# Fitting a nanobody to an HPt domain

How can a binder cover greasy side chains without stranding the charged ones beside them? That is the problem posed by this helical site on an HPt domain-containing protein from Erythrobacteraceae, where leucines, methionine and aromatic rings lie among lysines, arginines and acids.

Target sequence: MSADEEWLAPLRAKFAGRLTREVEALRTAWTRRDRETVIDRAHKLAGLAGMLGAPEVGEAALELEETARSGADYAGQLFQLIAAIERARS

Starting nanobody: QVQLQESGGGLVQAGGSLRLSCAASGRTSNIDILGWFRKAPGKEREFVAAIILNFDLAYYADSVKGRFAFSRDNAKNTVYLQMNSLKPEDTAVYYCVAGTGPSPRRYGPEYSTYWGQGTQVTVSS

In silico complex, binder last:
């Protein structure tokens, strides 16, 4: 593991622990039809997830962000992101 | 490019405090992670602390936990590391480090790491 990878490893564990709260925030935003919160949460996840060891989460978050910003129905992308988060937690 | 400016180092007696500053300039909008490492003579570089900025999640090395704490001034793009209860073993050059992710394509280009030039912290008995 390179020196750069060593400093990220403890942060990956912290990020993995945070992912449960992110699922809850996404489900709540979807139930409330709060498109802006969905966009914000997806944007933040897309920016970090690959660096912190969860590339599937990053990809799904990017797709959700793009779909939600477009004004399209984003339910499919939302649940794909939640599934990716749950896979990354195992 | 990102440039990092450390400040706040110096000489302090054991038990004292210092506050290190890390100011970022350049393409600061894609900085995702900031951290601190330290290097003492004859020792390998050691992780001290890091923070995930957008999630406000911090991690501290066991040797500094409870004594060092991050704070942040978003208006100034400045991250502070408060160092309390300093010990001679904390003597080192302290380096600020930034991790920048690629654009939203997390599976695309590699992330980049930028290092400051370091600030000396000396803790005397």

All structures and outcomes here come from computational prediction, and real binding may differ. Numbering runs sequentially along each chain, with no antibody scheme. Residues belong to the binder unless marked as the target's. Each mutant is built on the best design so far and compared with it.

## 1. What does I33R + T113H do?

The predicted effect is strongly negative, and no reliable pose emerges. I33 in CDR1 lay against target W7, L11 and M51, while T113 in CDR3 touched target D4. Burying arginine among greasy residues is probably costly, though the histidine may contribute.

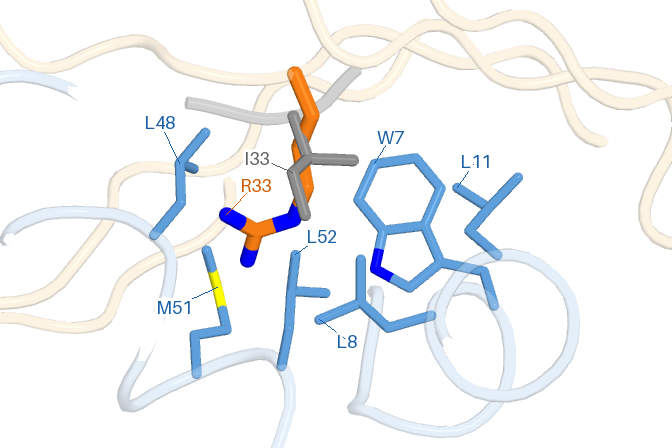
I33R near target W7, L11 and M51, with the old side chain gray, the new one orange and target residues blue. Only one of the repeated predictions is pictured each time, with dashes for its possible hydrogen bonds; some don't hold up in repeat predictions, and the text doesn't count them.

## 2. How does G99L + G101P fare?

It outperforms the start in silico and becomes the best design so far. Both CDR3 glycines only grazed the target. Now L99 covers target W7, L8 and M51, and P101 rests on that methionine. Added nonpolar surface and a stiffer loop plausibly outweigh the contacts lost at V97 and T113.

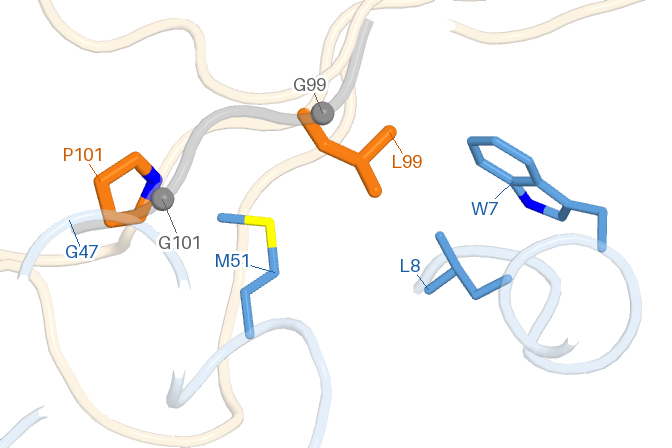
G99L + G101P beside target W7, L8 and M51.

## 3. What happens with L57Y + Y59W?

Predicted affinity is much lower. In CDR2, L57 leaned on target R18, and Y59 on target P10 and K14. With both enlarged, the binder cannot be placed with confidence, so crowding is only a guess.

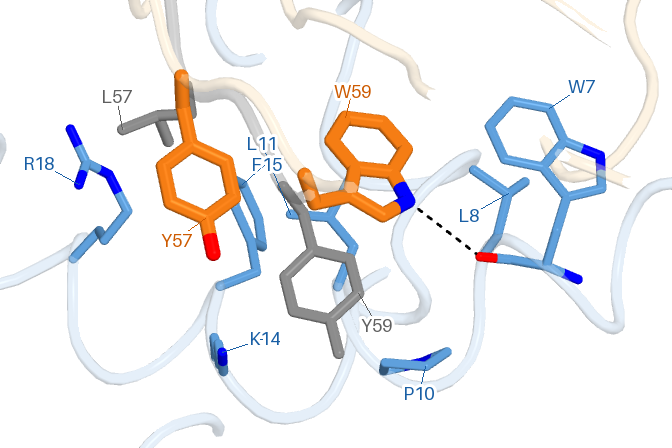
L57Y + Y59W near target P10, K14 and R18.

## 4. And with L57G + V97A?

This mutant underperforms badly in silico. Glycine gives up the contact with target R18, while CDR3 position 97 has no stable contact before or after. The pose shifts, and framework F47 moves from target W7 to P10. The leucine may have helped hold the binder in position.

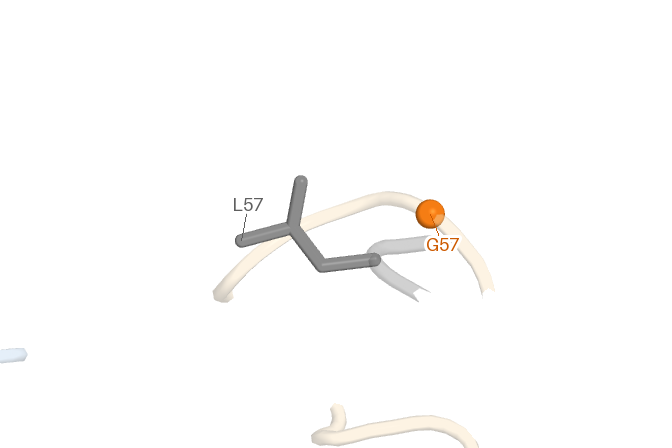
L57G with the old binder laid onto the new pose and no target residue close enough to draw.

## 5. What follows from P101R + Y111G?

The predicted effect is negative. R101 trades target M51 for G47 and a hydrogen bond to target H43. Glycine at CDR3 position 111 abandons target A3, L8 and M51, and G108 loses its backbone hydrogen bond to that methionine. The new polar bond apparently cannot repay these losses.

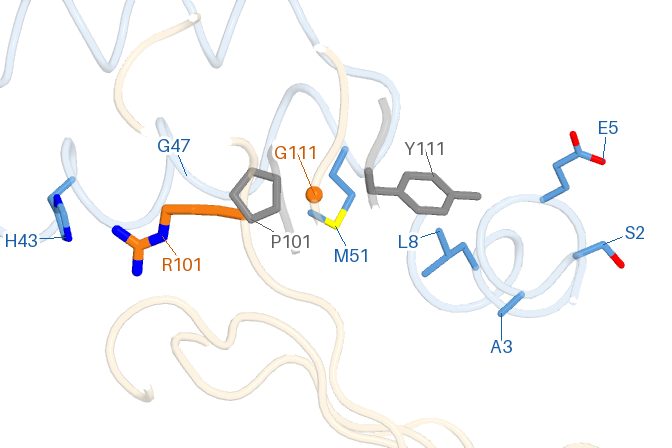
P101R + Y111G near target L8, H43, G47 and M51.

## 6. Does D32N + G108S change anything?

Predicted affinity is about the same, and the pair is not kept. N32 in CDR1 stays against target L48 and M51 and adds a hydrogen bond to the backbone of target G47. S108 in CDR3 loses glycine's backbone bond to target M51. Gain and loss may cancel.

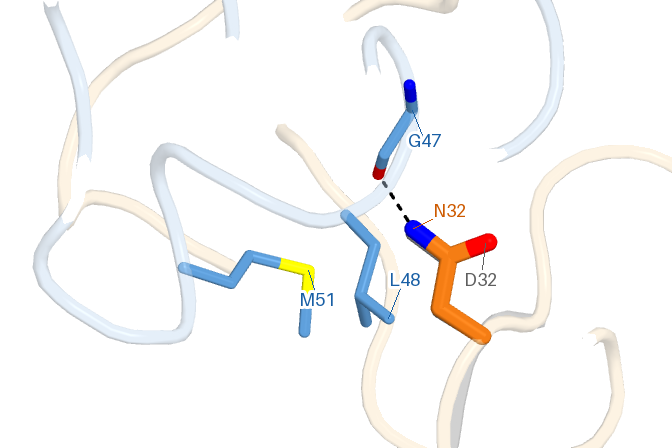
D32N beside target G47, L48 and M51.

## 7. What about L57F + P101Y + Y111P?

The predicted effect is strongly negative, with no trustworthy pose. The replaced residues met target R18 (L57), M51 (P101), and A3, L8 and M51 (Y111). Moving a proline could also reshape CDR3, but no single mutation can be blamed.

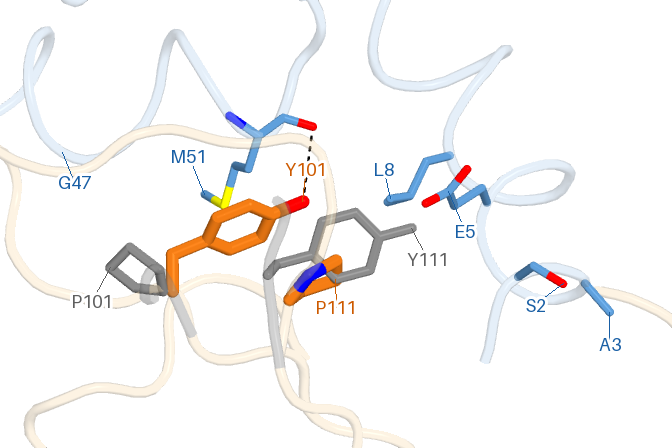
P101Y + Y111P near target A3, L8 and M51.

## 8. Where does P109T + T113A lead?

The prediction hardly moves, so neither is retained. In CDR3, P109 only brushed target G50 and M51, whereas threonine settles against target G50 and P55. Position 113 remains marginal. Extra contact at this edge seems to buy little.

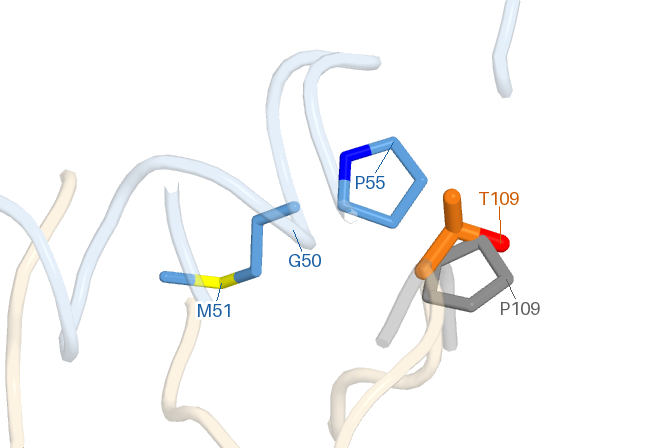
P109T beside target G50, M51 and P55.

## 9. How does P101L + T113I compare?

It performs about equally in silico and is set aside. Leucine keeps proline's contact with target M51 and adds target G47, while I113 makes no lasting contact. D32 and I33 lose some nonpolar packing, perhaps offsetting the gain.

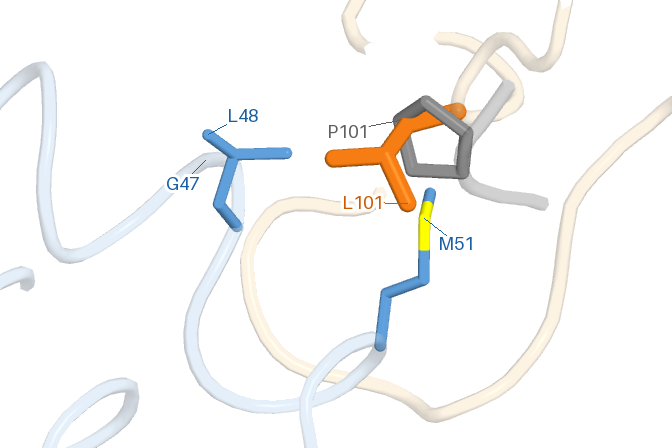
P101L beside target G47, L48 and M51.

## 10. What does I52L + F55I + V97G do?

Predicted affinity is lower. In CDR2, F55 spanned target F15, R18, E22, K44, L45 and L48, with a backbone hydrogen bond to target R18. Isoleucine retains only target F15 and L48. Position 52 swaps target L48 for F15, and G97 just skims target W7. Losing the broad ring is a likely cause, despite a new salt bridge from framework R45 to target E6.

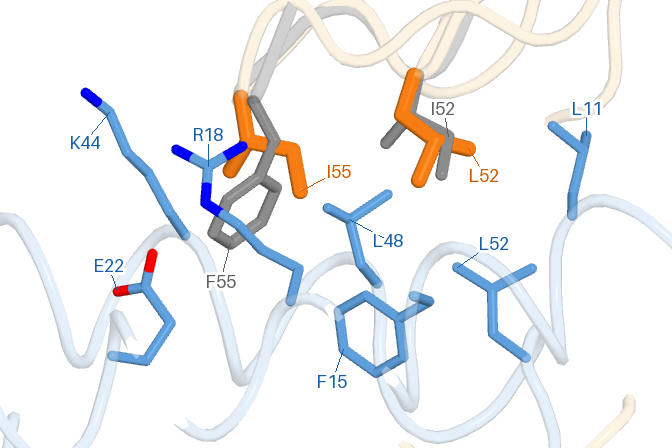
I52L + F55I among target L11, F15, R18, L48 and L52.

## 11. What comes of I52M + L57Y?

The mutant underperforms in silico. Flexible methionine reaches target K14 and F15 but leaves target L11. Y57 moves from target R18 to K14, which Y59 no longer touches. The longer side chains may disturb how CDR2 sits along the helix.

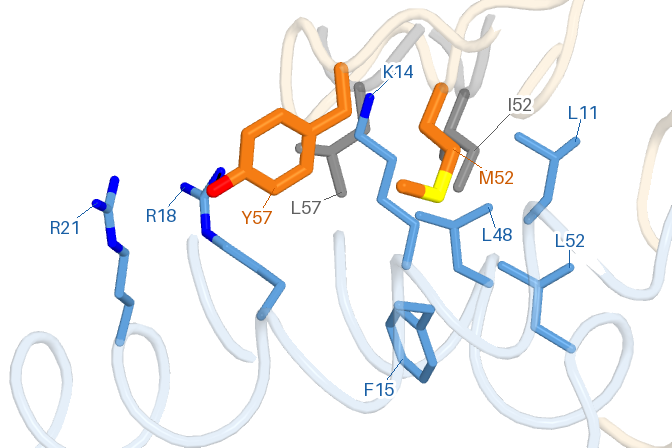
I52M + L57Y near target L11, K14, F15 and R18.

## 12. How does D32G + Y107S fare?

Predicted affinity is higher, making this the best design so far. D32 lay against target L48 and M51, whereas glycine scarcely reaches the leucine. In CDR3, S107 keeps tyrosine's contacts with target G58 and L62 but drops target E59. Y111 gains a hydrogen bond to target D4. Removing a charge from a greasy surface may help, although neutral N32 brought no gain in mutant 6.

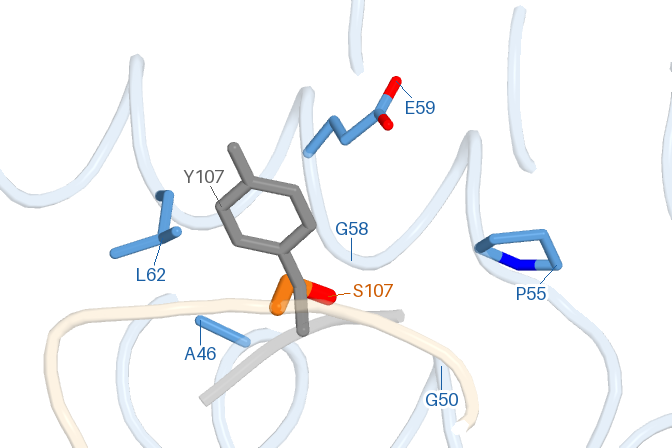
Y107S near target G58, E59 and L62.

## 13. What happens with I33L + F55Y?

The predicted effect is neutral, and the pair is not carried forward. L33 holds target L11 and M51 but releases target W7 and L52. Y55 keeps target F15, R18, E22 and L48, losing target K44, L45 and the backbone bond. Preserving nonpolar and aromatic character seems sufficient here.

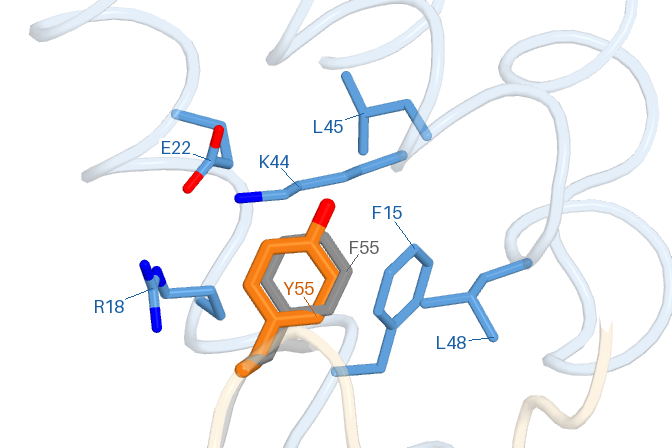
F55Y among target F15, R18, E22 and L48.

## 14. And with I33E + F55L + P109I?

Predicted affinity is far lower, and the pose is uncertain. Glutamate puts a charge where I33 met target W7, L11, M51 and L52, while leucine removes the ring beside target F15 and R18. Either could be costly. P109 had little contact to lose.

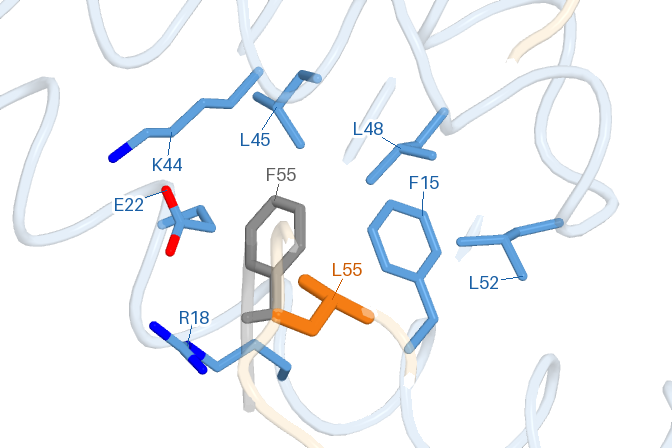
F55L near target F15, R18 and L48, with the mutant laid onto the earlier design's pose.

## 15. What follows from G32L + I52V + G108Y?

The predicted effect is negative. L32 adds packing against target G47, L48 and M51, and V52 exchanges target L52 for L48. Y108 loses the backbone bond to target M51, and Y111 lets go of target D4. Lost hydrogen bonds may matter, though mutants 6 and 13 tolerate losing the one at 108.

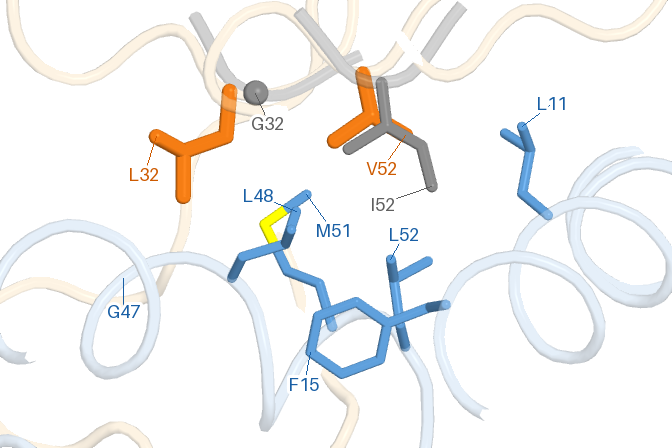
G32L + I52V near target L11, L48, M51 and L52.

## 16. Does A58I + P102A change anything?

It ties in silico and is not adopted. CDR2 position 58 only grazes target K14 with either side chain, and CDR3 position 102 makes no stable contact. Both appear peripheral.

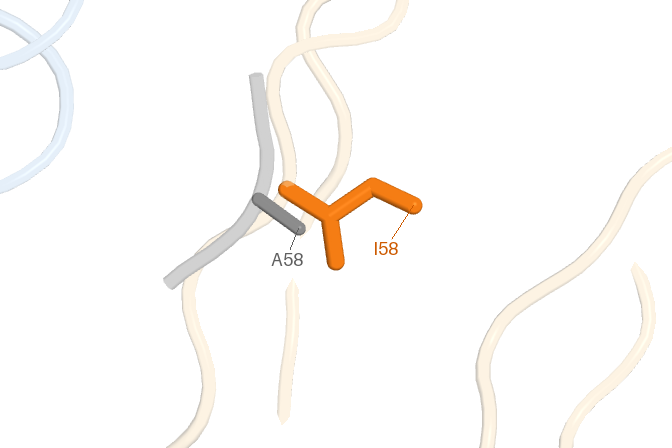
A58I, with no target residue close enough to draw.

## 17. What about L34V + N54A + Y59H?

This mutant outperforms the best design so far in silico and replaces it. Position 34 in CDR1 stays off the target. In CDR2, A54 still meets target K44, and H59 keeps tyrosine's contacts with target P10, L11 and K14. I52 regains target L48, but L99 and Y111 lose contacts. These shifts do not clearly explain the gain.

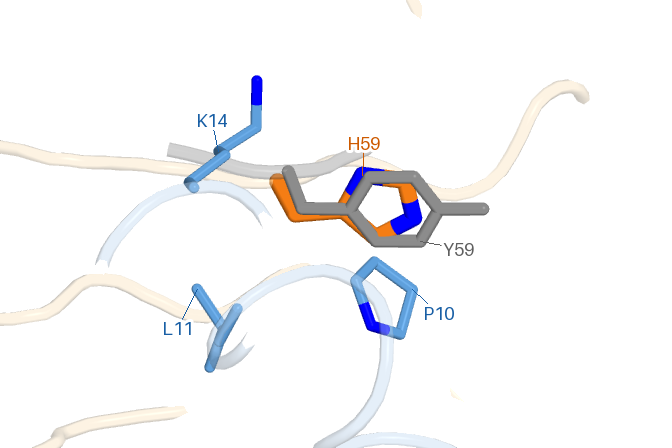
Y59H beside target P10, L11 and K14.

## 18. Where does N30S + Y111M lead?

Predicted affinity is lower. CDR1 position 30 remains away from the interface. Y111 bridged target L8 and M51, but methionine reaches only the latter. New contacts from P102 and P104 apparently cannot replace the ring.

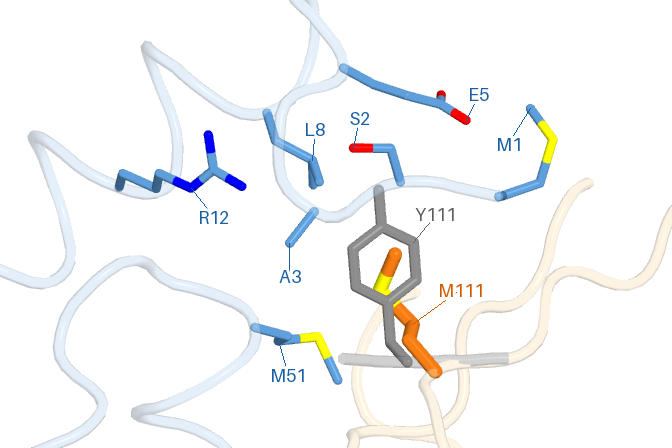
Y111M near target L8 and M51.

## 19. What does Y111M + S112E + T113S do?

It underperforms in silico. M111 again misses target L8, and CDR3 positions 112 and 113 make no lasting contact before or after. The same loss with different companions points to Y111M as the likely cause.

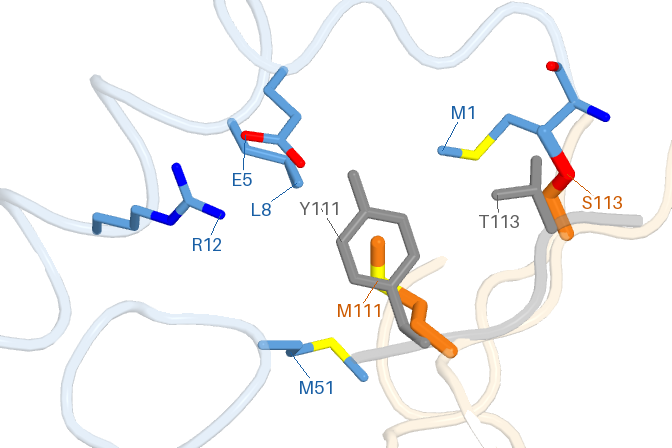
Y111M + T113S near target E5, L8 and M51.

## What this target wants

The best design overall is mutant 17, carrying D32G + L34V + N54A + Y59H + G99L + G101P + Y107S. Its predicted affinity is much higher than the start's, and its interface is modelled with confidence.

Final sequence: QVQLQESGGGLVQAGGSLRLSCAASGRTSNIGIVGWFRKAPGKEREFVAAIILAFDLAHYADSVKGRFAFSRDNAKNTVYLQMNSLKPEDTAVYYCVALTPPSPRRSGPEYSTYWGQGTQVTVSS

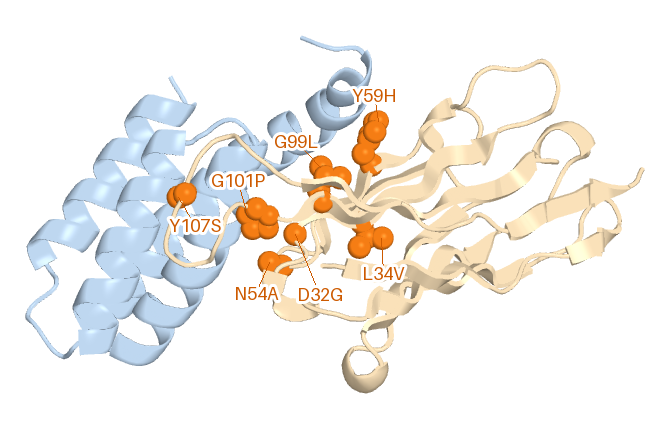
The final complex, with the target pale blue, the binder pale orange and side chains that differ from the start as orange spheres.

The predictions favor nonpolar coverage of target W7, L8, L11, L48, M51 and L52. Isoleucine suits 33 and 52, with leucine tolerated at 33. L99 and P101 extend this coverage, while framework F37 and F47 flank target W7. Aromatic rings are preferred at 55, against target F15 and R18, and at 111, across target L8 and M51.

Around this core, the predictions favor leucine at 57 and accommodate histidine at 59 and small residues at 32, 54 and 107. G108 bonds to the backbone of target M51, and R45 and R105 form salt bridges with target D4 and E66, respectively.

The predictions argue against charge at 33, removing the rings at 55 or 111, and replacing I52 or L57. Because every mutant combines changes, these preferences are inferred from recurring patterns. Extra contacts alone do not reliably raise predicted affinity.